Designing a minibinder against a CoA-binding domain-containing protein

The site on this CoA-binding domain-containing protein is made almost entirely of loops, in which nonpolar side chains lie among charged groups and exposed peptide backbone. A helical binder has to fit this irregular surface, covering its oily patches without leaving polar groups buried and unpaired. The binder here is an 80-residue minibinder with three helices. All structures and outcomes are computed, with each judgment of binding drawn from a predicted interface rather than a measurement.

Target sequence: MECEFPTINSKSEEILEIFKNTKTIAIAGLSPDPTKASNIVAAYLQNAGFKIVPIYPKEDTILGEKVYRSLSEIPFAIDMVDIFRKPDAIALIVDEAIKRGDIKTVWFQLGLANNEAAKKAKEEGLNVVQNKCTKIEHNSLFN

Starting binder: NLLKGVEFMNLEEQKKVLKMAAEQTAKEIEEAKEKGASKEELLEIAEDFKRESLKAFGQNSELREMTMHFVNFSLWLIED

Structure prediction before any mutation:
């Protein structure tokens, strides 16, 4: 298992702007288990006013939202993909995000990094955040 | 002990050893999960890594930050 430390990231003032320009967040690896970090974070973001779009291999509904099996299946605009997946899965999701053309931000959650995927996204003009929790960063900036 | 003798290495060599120690810790966590280890037992594996890494690298701020990132990855694995 390869471990990476982020060499590409966004600063606090950039993260503030990212949230201001975000309405719809796809969450890759959103567990239906309310004790899991992905569910807790998704519920927080939903309560903060974001539209949450779960991506998960099971379930039909999570947090009251229809579950999709991949980013490419979502038939409406997505501003950010928030990723709770292993680093090798991050690369595939970033490729999907780039192909979509509507996604402005790829976000790899706390403890997760993939510098090759981050570089590719950055070169395509996307915002990149690695190794940060969307809940922690949002709460720090807005509450 | 992968962290033995690291004070005689340059920064880039220290980063590689830290990464290797983190990868070994991740492997240990995954193996322990497969054997049915409790969450407390898994957390001790991550804590041992944190303690040993900070002992070896704690005075260098960049290596401390790397340590904490890898601790967070271990915690992510434990939850997953």
């Amino acid at each position: 298992m390869e471990c990476e430390f982020p060499t590409i990231n966004s600063k606090s003032e950039e993260i503030l702007e990212i949230f201001k320009n975000t309405k719809t967040i796809a969450i890759a690896g959103l567990s239906p288990d309310p004790t899991k970090a992905s569910n807790i974070v998704a519920a927080y973001l939903q309560n903060a006013g974001f539209k949450i779009v779960p991506i998960y291999p099971k379930e039909d509904t999570i947090l009251g939202e229809k579950v999709y099996r991949s980013l490419s299946e979502i038939p409406f605009a997505i501003d950010m993909v928030d990723i709770f997946r292993k680093p090798d899965a991050i690369a595939l999701i970033v490729d999907e995000a780039i192909k979509r053309g509507d996604i402005k931000t790829v976000w790899f959650q706390l403890g997760l990094a993939n510098n090759e995927a981050a570089k590719k996204a950055k070169e395509e003009g996307l915002n990149v955040v690695q190794n940060k929790c969307t809940k922690i960063e949002h709460n720090s900036l807005f509450n | 002990n992968l962290l033995k003798g690291v004070e005689f290495m340059n920064l880039e060599e220290q980063k590689k050893v830290l990464k290797m120690a983190a990868e070994q810790t991740a492997k240990e966590i995954e193996e322990a999960k497969e054997k049915g280890a409790s969450k407390e037992e898994l957390l001790e594996i991550a804590e041992d890594f944190k303690r040993e890494s900070l002992k070896a690298f704690g005075q260098n701020s960049e290596l401390r930050e790397m340590t904490m990132h890898f601790v967070n990855f271990s915690l992510w694995l434990i939850e997953d």

Each step applies mutations to the best binder so far, called the incumbent, and is judged against it. Target residues are always marked as such; all others belong to the binder.

Step 1 makes His69Phe and Phe73His on helix 3, and predicted binding is stronger. His69 hydrogen-bonds to target Asn131 and the backbone of target Glu4. Phe69 gives up those bonds but extends its packing to target Glu4, Leu112 and Ala113. His73 keeps only target Pro87 from the broad footprint of Phe73. Better nonpolar burial at 69 may outweigh these losses, though the mutations are not tested separately. Both are carried forward.

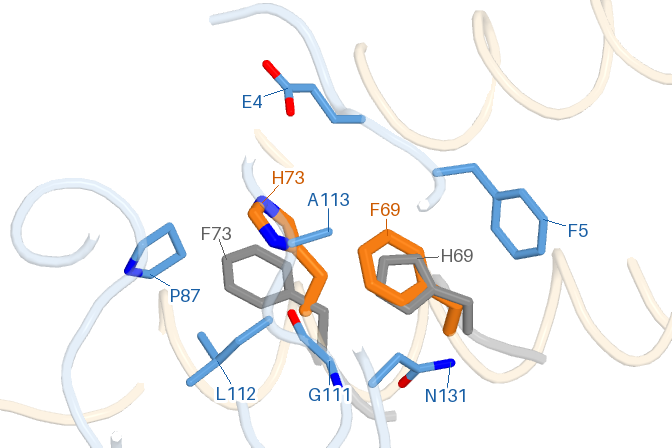
His69Phe and Phe73His, with old side chains in gray, new ones in orange, and target residues including Phe5, Pro87 and Leu112 in blue. Here and below, any dashes link polar atoms that lie close in one sampled model; the text counts only contacts that most of the models share.

Step 2, Phe69Ser with Glu79Trp, brings a large predicted loss. Ser69 hydrogen-bonds to target Asn131 but packs against only target Phe5. In the binder's tail, Trp79 merely grazes target Lys36, with which Glu79 forms a salt bridge. A small hydroxyl seems poor compensation for a buried ring and a charge pair.

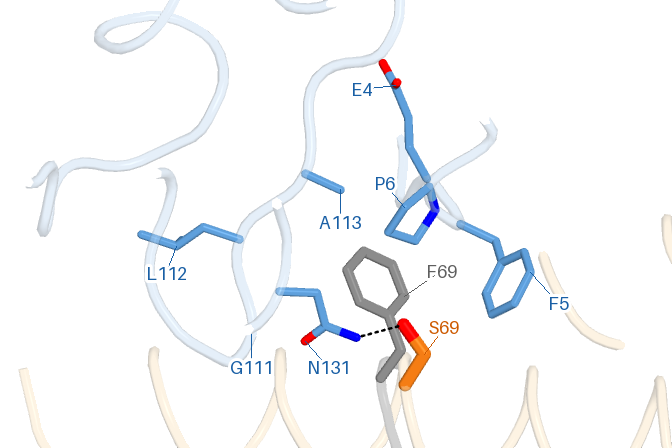
Phe69Ser among target Phe5, Pro6, Leu112 and Asn131.

Step 3 combines Lys33Tyr, Phe69Val and Phe70Met, and is strongly disfavored by the calculation. The variant cannot be placed reliably, so its contacts are unknown. Removing a positive charge near target Lys86 could ease repulsion, but the binder also loses neighboring rings that rest on the target's N-terminal segment.

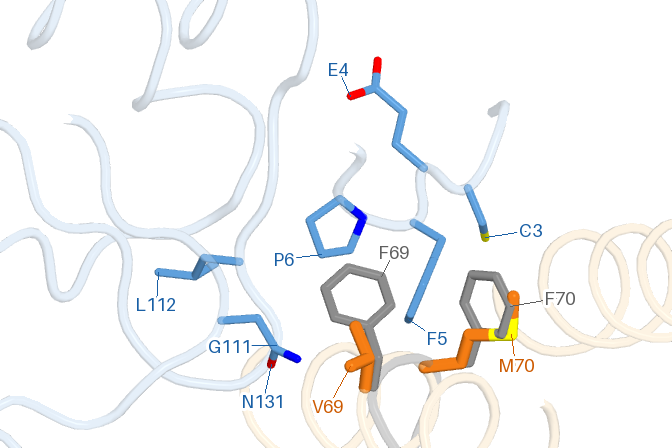
Phe69Val and Phe70Met, laid onto the incumbent's pose beside target Cys3, Phe5 and Pro6.

In step 4, with Met66Trp, Phe70Ile and His73Val, the modelled interface deteriorates. Trp66 meets target Phe5 as methionine does, Ile70 shifts from target Cys3 to target Phe5, and Val73 leaves target Pro87 for target Met1 and Gly111. Glu23 also loses its hydrogen bond to the target Cys3 backbone. The beta-branched residues, which generally suit helices poorly, may alter how helix 3 sits.

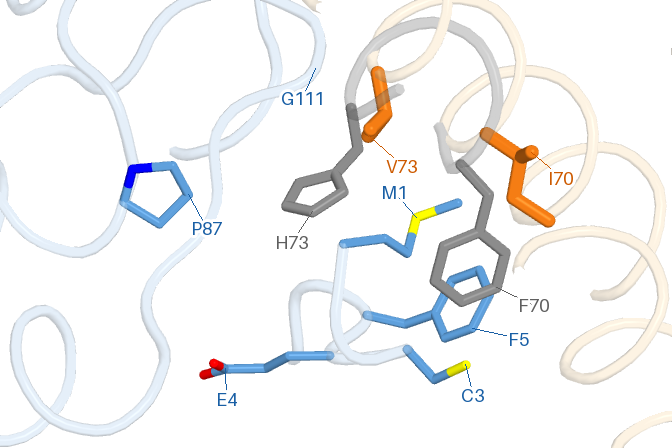
His73Val and Phe70Ile with target Met1, Cys3, Phe5 and Pro87.

Step 5 introduces Phe70Tyr, Asn72Met and Trp76Tyr, and predicted binding is much weaker. Positions 70 and 72 keep their partners, target Cys3 and Leu110. Trp76 spreads across target Phe84 through Pro87, Gly111 and Leu112, and hydrogen-bonds to the target Leu110 backbone, whereas Tyr76 reaches only target Phe84 and Leu112. Losing the broad indole and its NH donor is the likeliest cause, despite a new salt bridge from Asp80 to target Arg85.

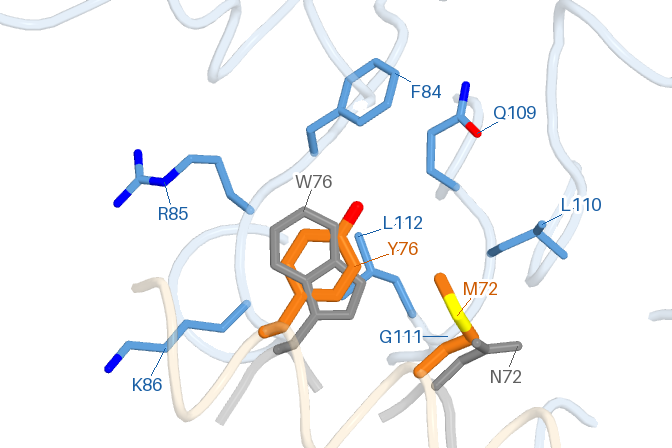
Trp76Tyr and Asn72Met near target Phe84, Arg85, Leu110 and Leu112.

Step 6 places Lys19His and Glu23His on helix 1, and predicted binding is reduced. His19 takes over the hydrogen bond from Glu23 to the target Cys3 backbone, while His23 rests on target Met1. The salt bridge from Lys19 to target Glu2 disappears, as might be expected with a mostly neutral histidine, and Trp76 loses touch with target Lys86 and Pro87. Either loss could contribute.

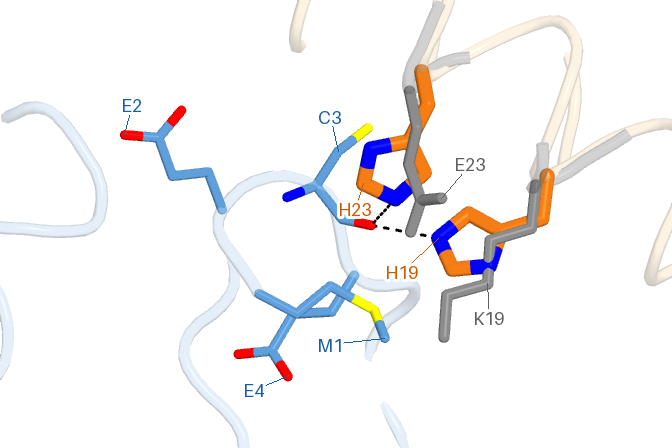
Glu23His and Lys19His alongside target Met1, Glu2 and Cys3.

Step 7, Lys19Ile plus Phe70His, is disfavored. Neither new side chain holds a lasting contact, whereas the old ones engage target Glu2 and Cys3, and Glu23 lets go of the same segment. Phe69 and His73 pick up target Cys3, but apparently this does not offset the looser attachment of helix 1.

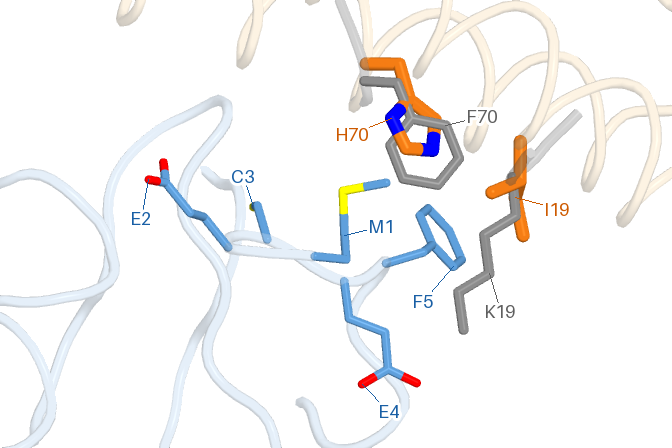
Phe70His and Lys19Ile with the target segment from Met1 to Phe5.

Step 8 pairs Glu30Ser with Phe69Trp and gives a predicted loss. Trp69 touches the same target residues as Phe69, and Ser30 forfeits only a glancing contact with target Met1. Elsewhere, Glu23 disengages from target Glu2 and Cys3. The larger ring may nudge that segment aside, though an effect of serine on helix 1 is also possible.

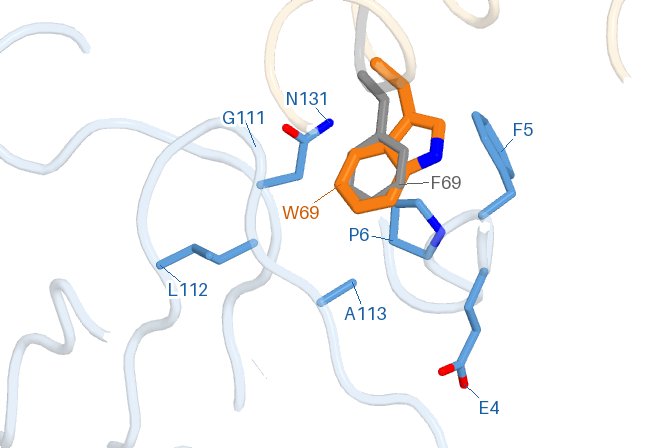
Phe69Trp amid target Glu4, Phe5, Pro6 and Ala113.

With Phe69Tyr and His73Phe in step 9, the modelled interface deteriorates sharply. Tyr69 gains a hydrogen bond to the target Glu4 backbone but no longer packs against target Glu4 or Leu112. Phe73 trades target Pro87 for target Met1, Cys3 and Gly111, and Trp76 loses target Phe84. Accommodating the hydroxyl and the bulkier residue at 73 may shift the whole helix face.

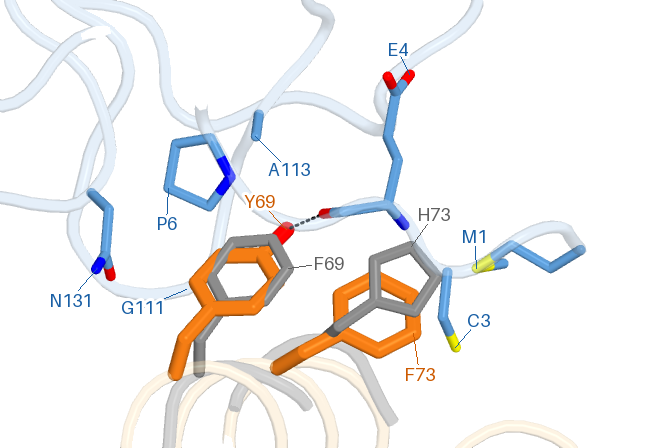
Phe69Tyr and His73Phe beside target Met1, Cys3, Glu4 and Gly111.

Step 10 makes Glu23Lys and Ala46Val, and predicted binding is improved. Position 23 gives up its hydrogen bond to target Cys3, but now forms a salt bridge with target Glu2, where previously two acids lay together. Phe69 and His73 both gain target Cys3, and His73 also reaches target Gly111. Val46, on helix 2, has no regular target partner, so charge reversal is the more plausible explanation, although it is not isolated. This variant becomes the incumbent.

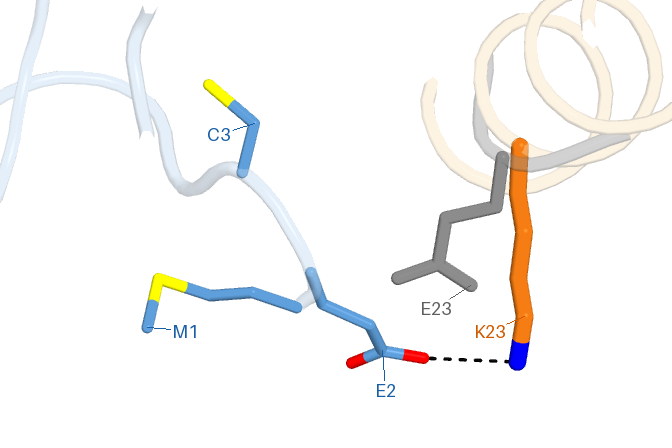
Glu23Lys next to target Met1, Glu2 and Cys3.

Step 11, Phe69Ile with His73Leu, produces a large predicted loss, and no dependable binding geometry emerges. In the incumbent, Phe69 spans several target loops, and His73 hydrogen-bonds to the target Gly111 backbone. The aliphatic replacements offer neither a flat ring nor a polar group, suggesting that hydrophobicity alone is insufficient here.

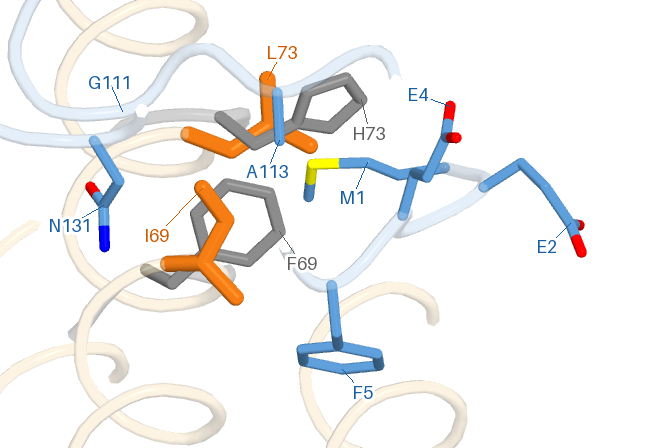
Phe69Ile and His73Leu with target Glu4, Phe5, Gly111 and Asn131.

Step 12 brings in Ala22Gly, Ala32Leu and Ser53Met, and the calculation favors it. None of these positions on helices 1 and 2 touches the target consistently, before or after. The only added contact is between Lys23 and target Cys3, so the contacts explain little; an adjustment in the binder's own packing is one possibility. All three mutations pass into the incumbent.

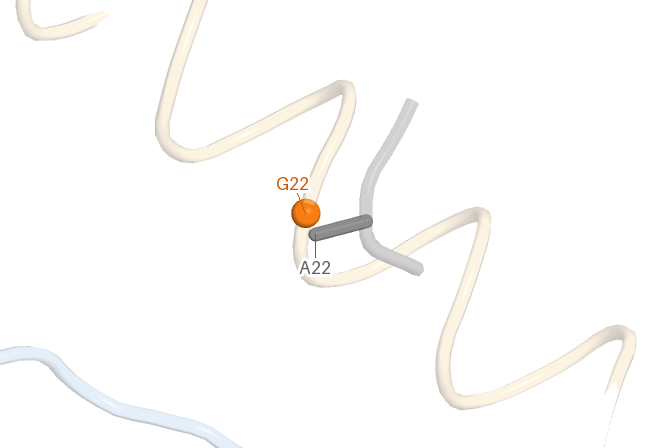
Ala22Gly, with no target residue near enough to be drawn.

Step 13 makes Phe69Gln and Trp76Val, and predicted binding is greatly reduced. The variant has no trustworthy placement on the target. The rings with the widest footprints are removed together, and a flexible amide and a short branched side chain probably cannot cover the same surface.

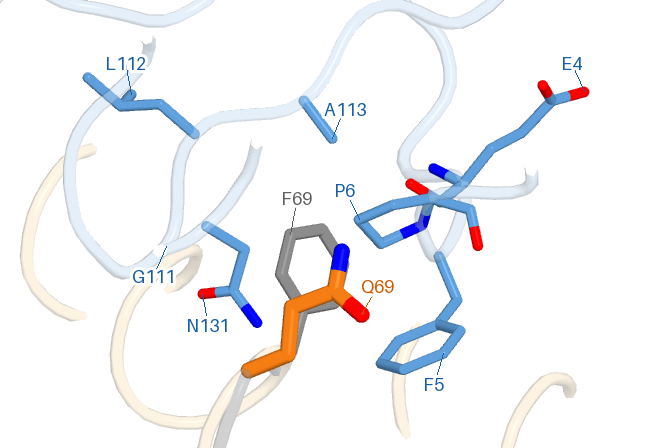
Phe69Gln, superimposed on the incumbent's pose near target Phe5, Pro6 and Leu112.

Step 14 combines Glu65Tyr, Phe69Tyr and Leu77Val, for a predicted loss. Where Glu65 only brushes target Phe5, Tyr65 packs against it and hydrogen-bonds to target Asn9 and Asn131. Tyr69 again bonds to the target Glu4 backbone while losing target Leu112, and this time target Cys3 too. Val77 falls out of contact, His73 loses target Pro87, and Trp76 loses target Arg85. The added hydrogen bonds appear not to repay the thinner packing along helix 3.

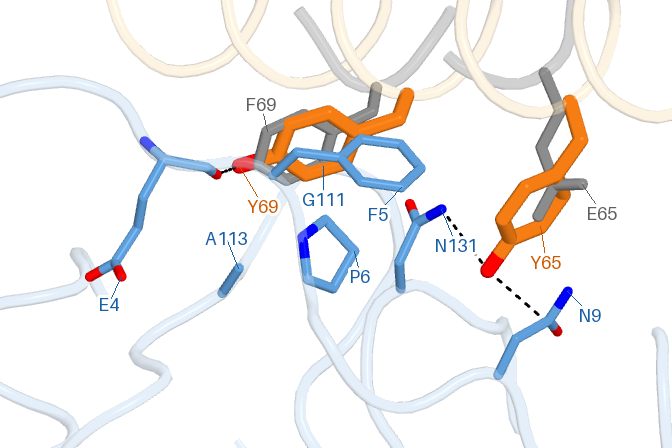
Phe69Tyr and Glu65Tyr near target Glu4, Phe5, Asn9 and Asn131.

Step 15, Glu65Phe with Phe69Thr, is heavily disfavored. The predicted complex is too uncertain for contacts to be read. A ring at 65, where glutamate only skims target Phe5, seems unable to stand in for the one removed a helical turn away.

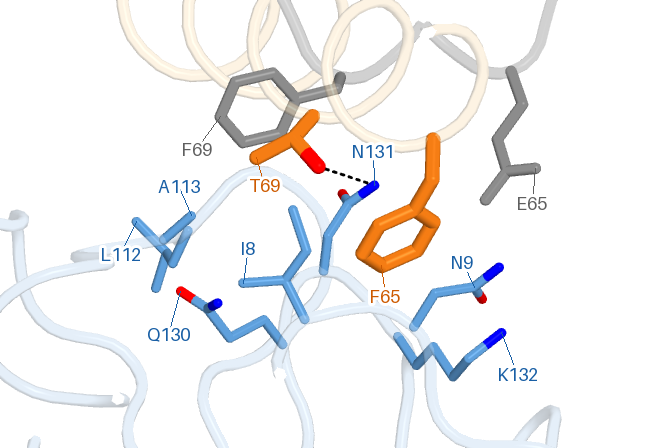
Phe69Thr and Glu65Phe with target Ile8, Asn9, Leu112 and Asn131.

After Lys23Arg and Leu77Tyr in step 16, predicted binding is weaker. Arg23 replaces packing against target Cys3 with a hydrogen bond to its backbone and a salt bridge to target Glu2. Tyr77 turns a light touch on target Pro87 into fuller packing and hydrogen-bonds to target Asp88. However, both Trp76 and Glu79 lose their hold on target Lys86. That may be the cost, but the contacts do not clearly account for the result.

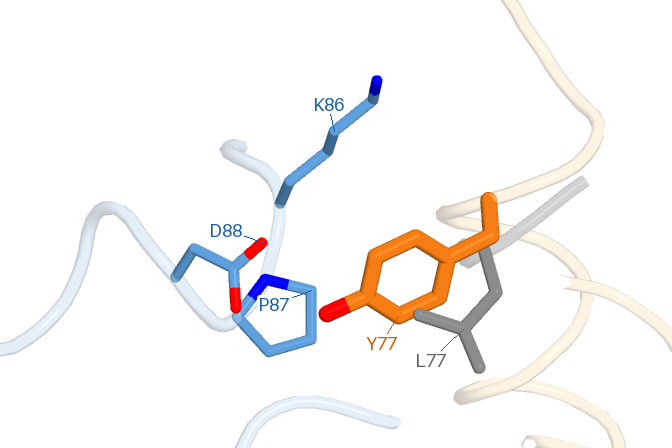
Leu77Tyr beside target Lys86, Pro87 and Asp88.

Step 17 introduces Glu65Gln, Phe70Tyr and His73Arg, and the modelled interface deteriorates markedly. Contacts at 65 and 70 stay the same. Arg73 retains target Cys3 and Pro87 but loses both the packing and the hydrogen bond at target Gly111. Phe69 also parts from target Leu112, and Trp76 from target Pro87. The long, charged side chain may unsettle these flanking rings, outweighing a new salt bridge from Lys19 to target Glu4.

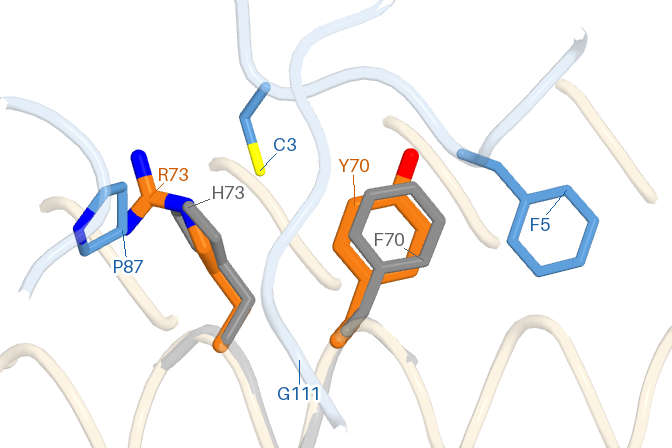
His73Arg and Phe70Tyr among target Cys3, Phe5, Pro87 and Gly111.

Step 18 makes Phe69Arg and Phe70His, leaving predicted binding far weaker. No reliable arrangement of the complex is found. Putting a charge into the largely nonpolar surroundings of Phe69 probably carries a desolvation cost, and the ring that lies against target Cys3 becomes more polar at the same time.

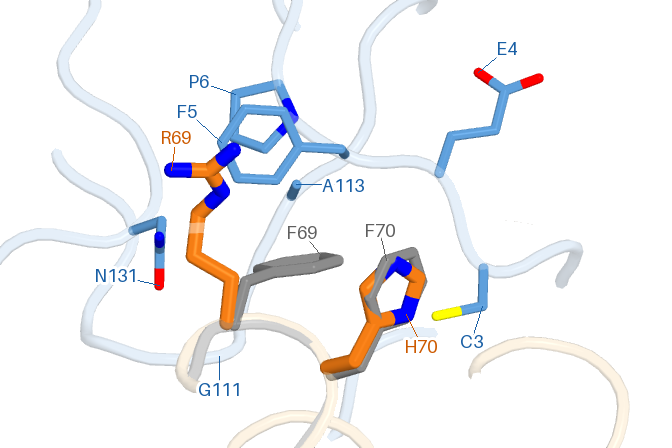
Phe69Arg and Phe70His, overlaid on the incumbent's pose with target Cys3, Phe5 and Pro6.

Step 19, with Phe70Tyr, His73Ser and Ser74Met, is disfavored by the calculation. Tyr70 and Ser73 make only faint contacts, the hydrogen bond to target Gly111 is gone, and position 74 remains unengaged. Lys23 loses target Cys3, while Phe69 and Trp76 shed the same contacts as in step 17. Both steps combine Phe70Tyr with replacement of His73, so either could be responsible.

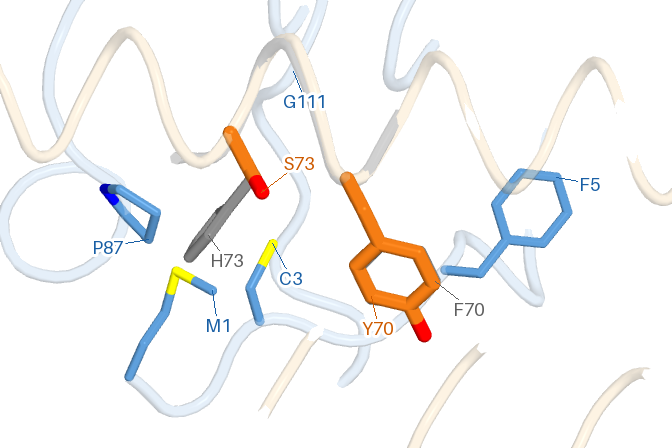
His73Ser and Phe70Tyr near target Met1, Cys3, Pro87 and Gly111.

The best design overall is the incumbent from step 12, whose modelled interface is confident and whose predicted binding is much stronger than that of the starting binder. It carries Ala22Gly, Glu23Lys, Ala32Leu, Ala46Val, Ser53Met, His69Phe and Phe73His.

Final binder: NLLKGVEFMNLEEQKKVLKMAGKQTAKEIEELKEKGASKEELLEIVEDFKREMLKAFGQNSELREMTMFFVNHSLWLIED

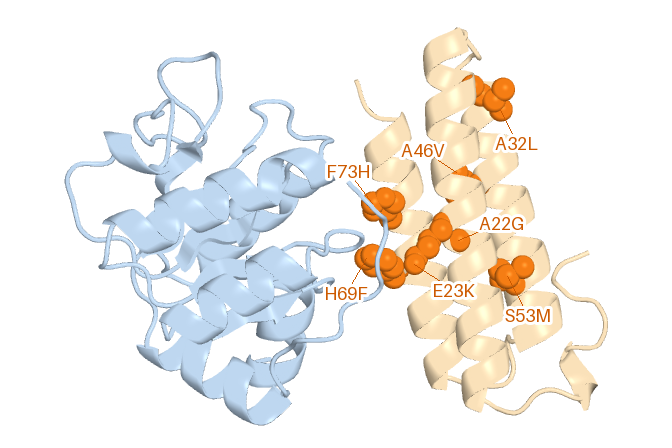
The whole final complex, with the target in pale blue, the binder in pale orange, and side chains that differ from the start as orange spheres.

The predictions favor an interface carried by a row of rings on helix 3, although every step changes several residues and individual preferences remain inferences. Position 69 is best served by phenylalanine, a flat nonpolar ring lying against target Cys3 through Pro6, Gly111 through Ala113, and Asn131. Position 73 suits histidine, which packs against target Cys3 and Pro87 while hydrogen-bonding to the target Gly111 backbone. Position 76 suits tryptophan, which covers target Phe84 through Pro87 and bonds to the target Leu110 backbone.

Around these, the favored design has nonpolar Met66 and Phe70 against target Phe5 and Cys3, and Asn72 against target Leu110. Complementary charges lie at the edges, with lysine at 23 near the target's acidic N-terminal segment and glutamate at 79 paired with target Lys36. Positions away from the interface are also worth varying, since they can yield a predicted gain without touching the target.

The calculation disfavors variants with small, aliphatic, polar or charged residues at 69, and even those with tyrosine or tryptophan there. It likewise disfavors every tested combination that replaces Lys19, Phe70, His73 or Trp76. Above all, the predictions argue against adding hydrogen bonds or salt bridges at the rim when they come at the expense of packing by Phe69, His73 and Trp76.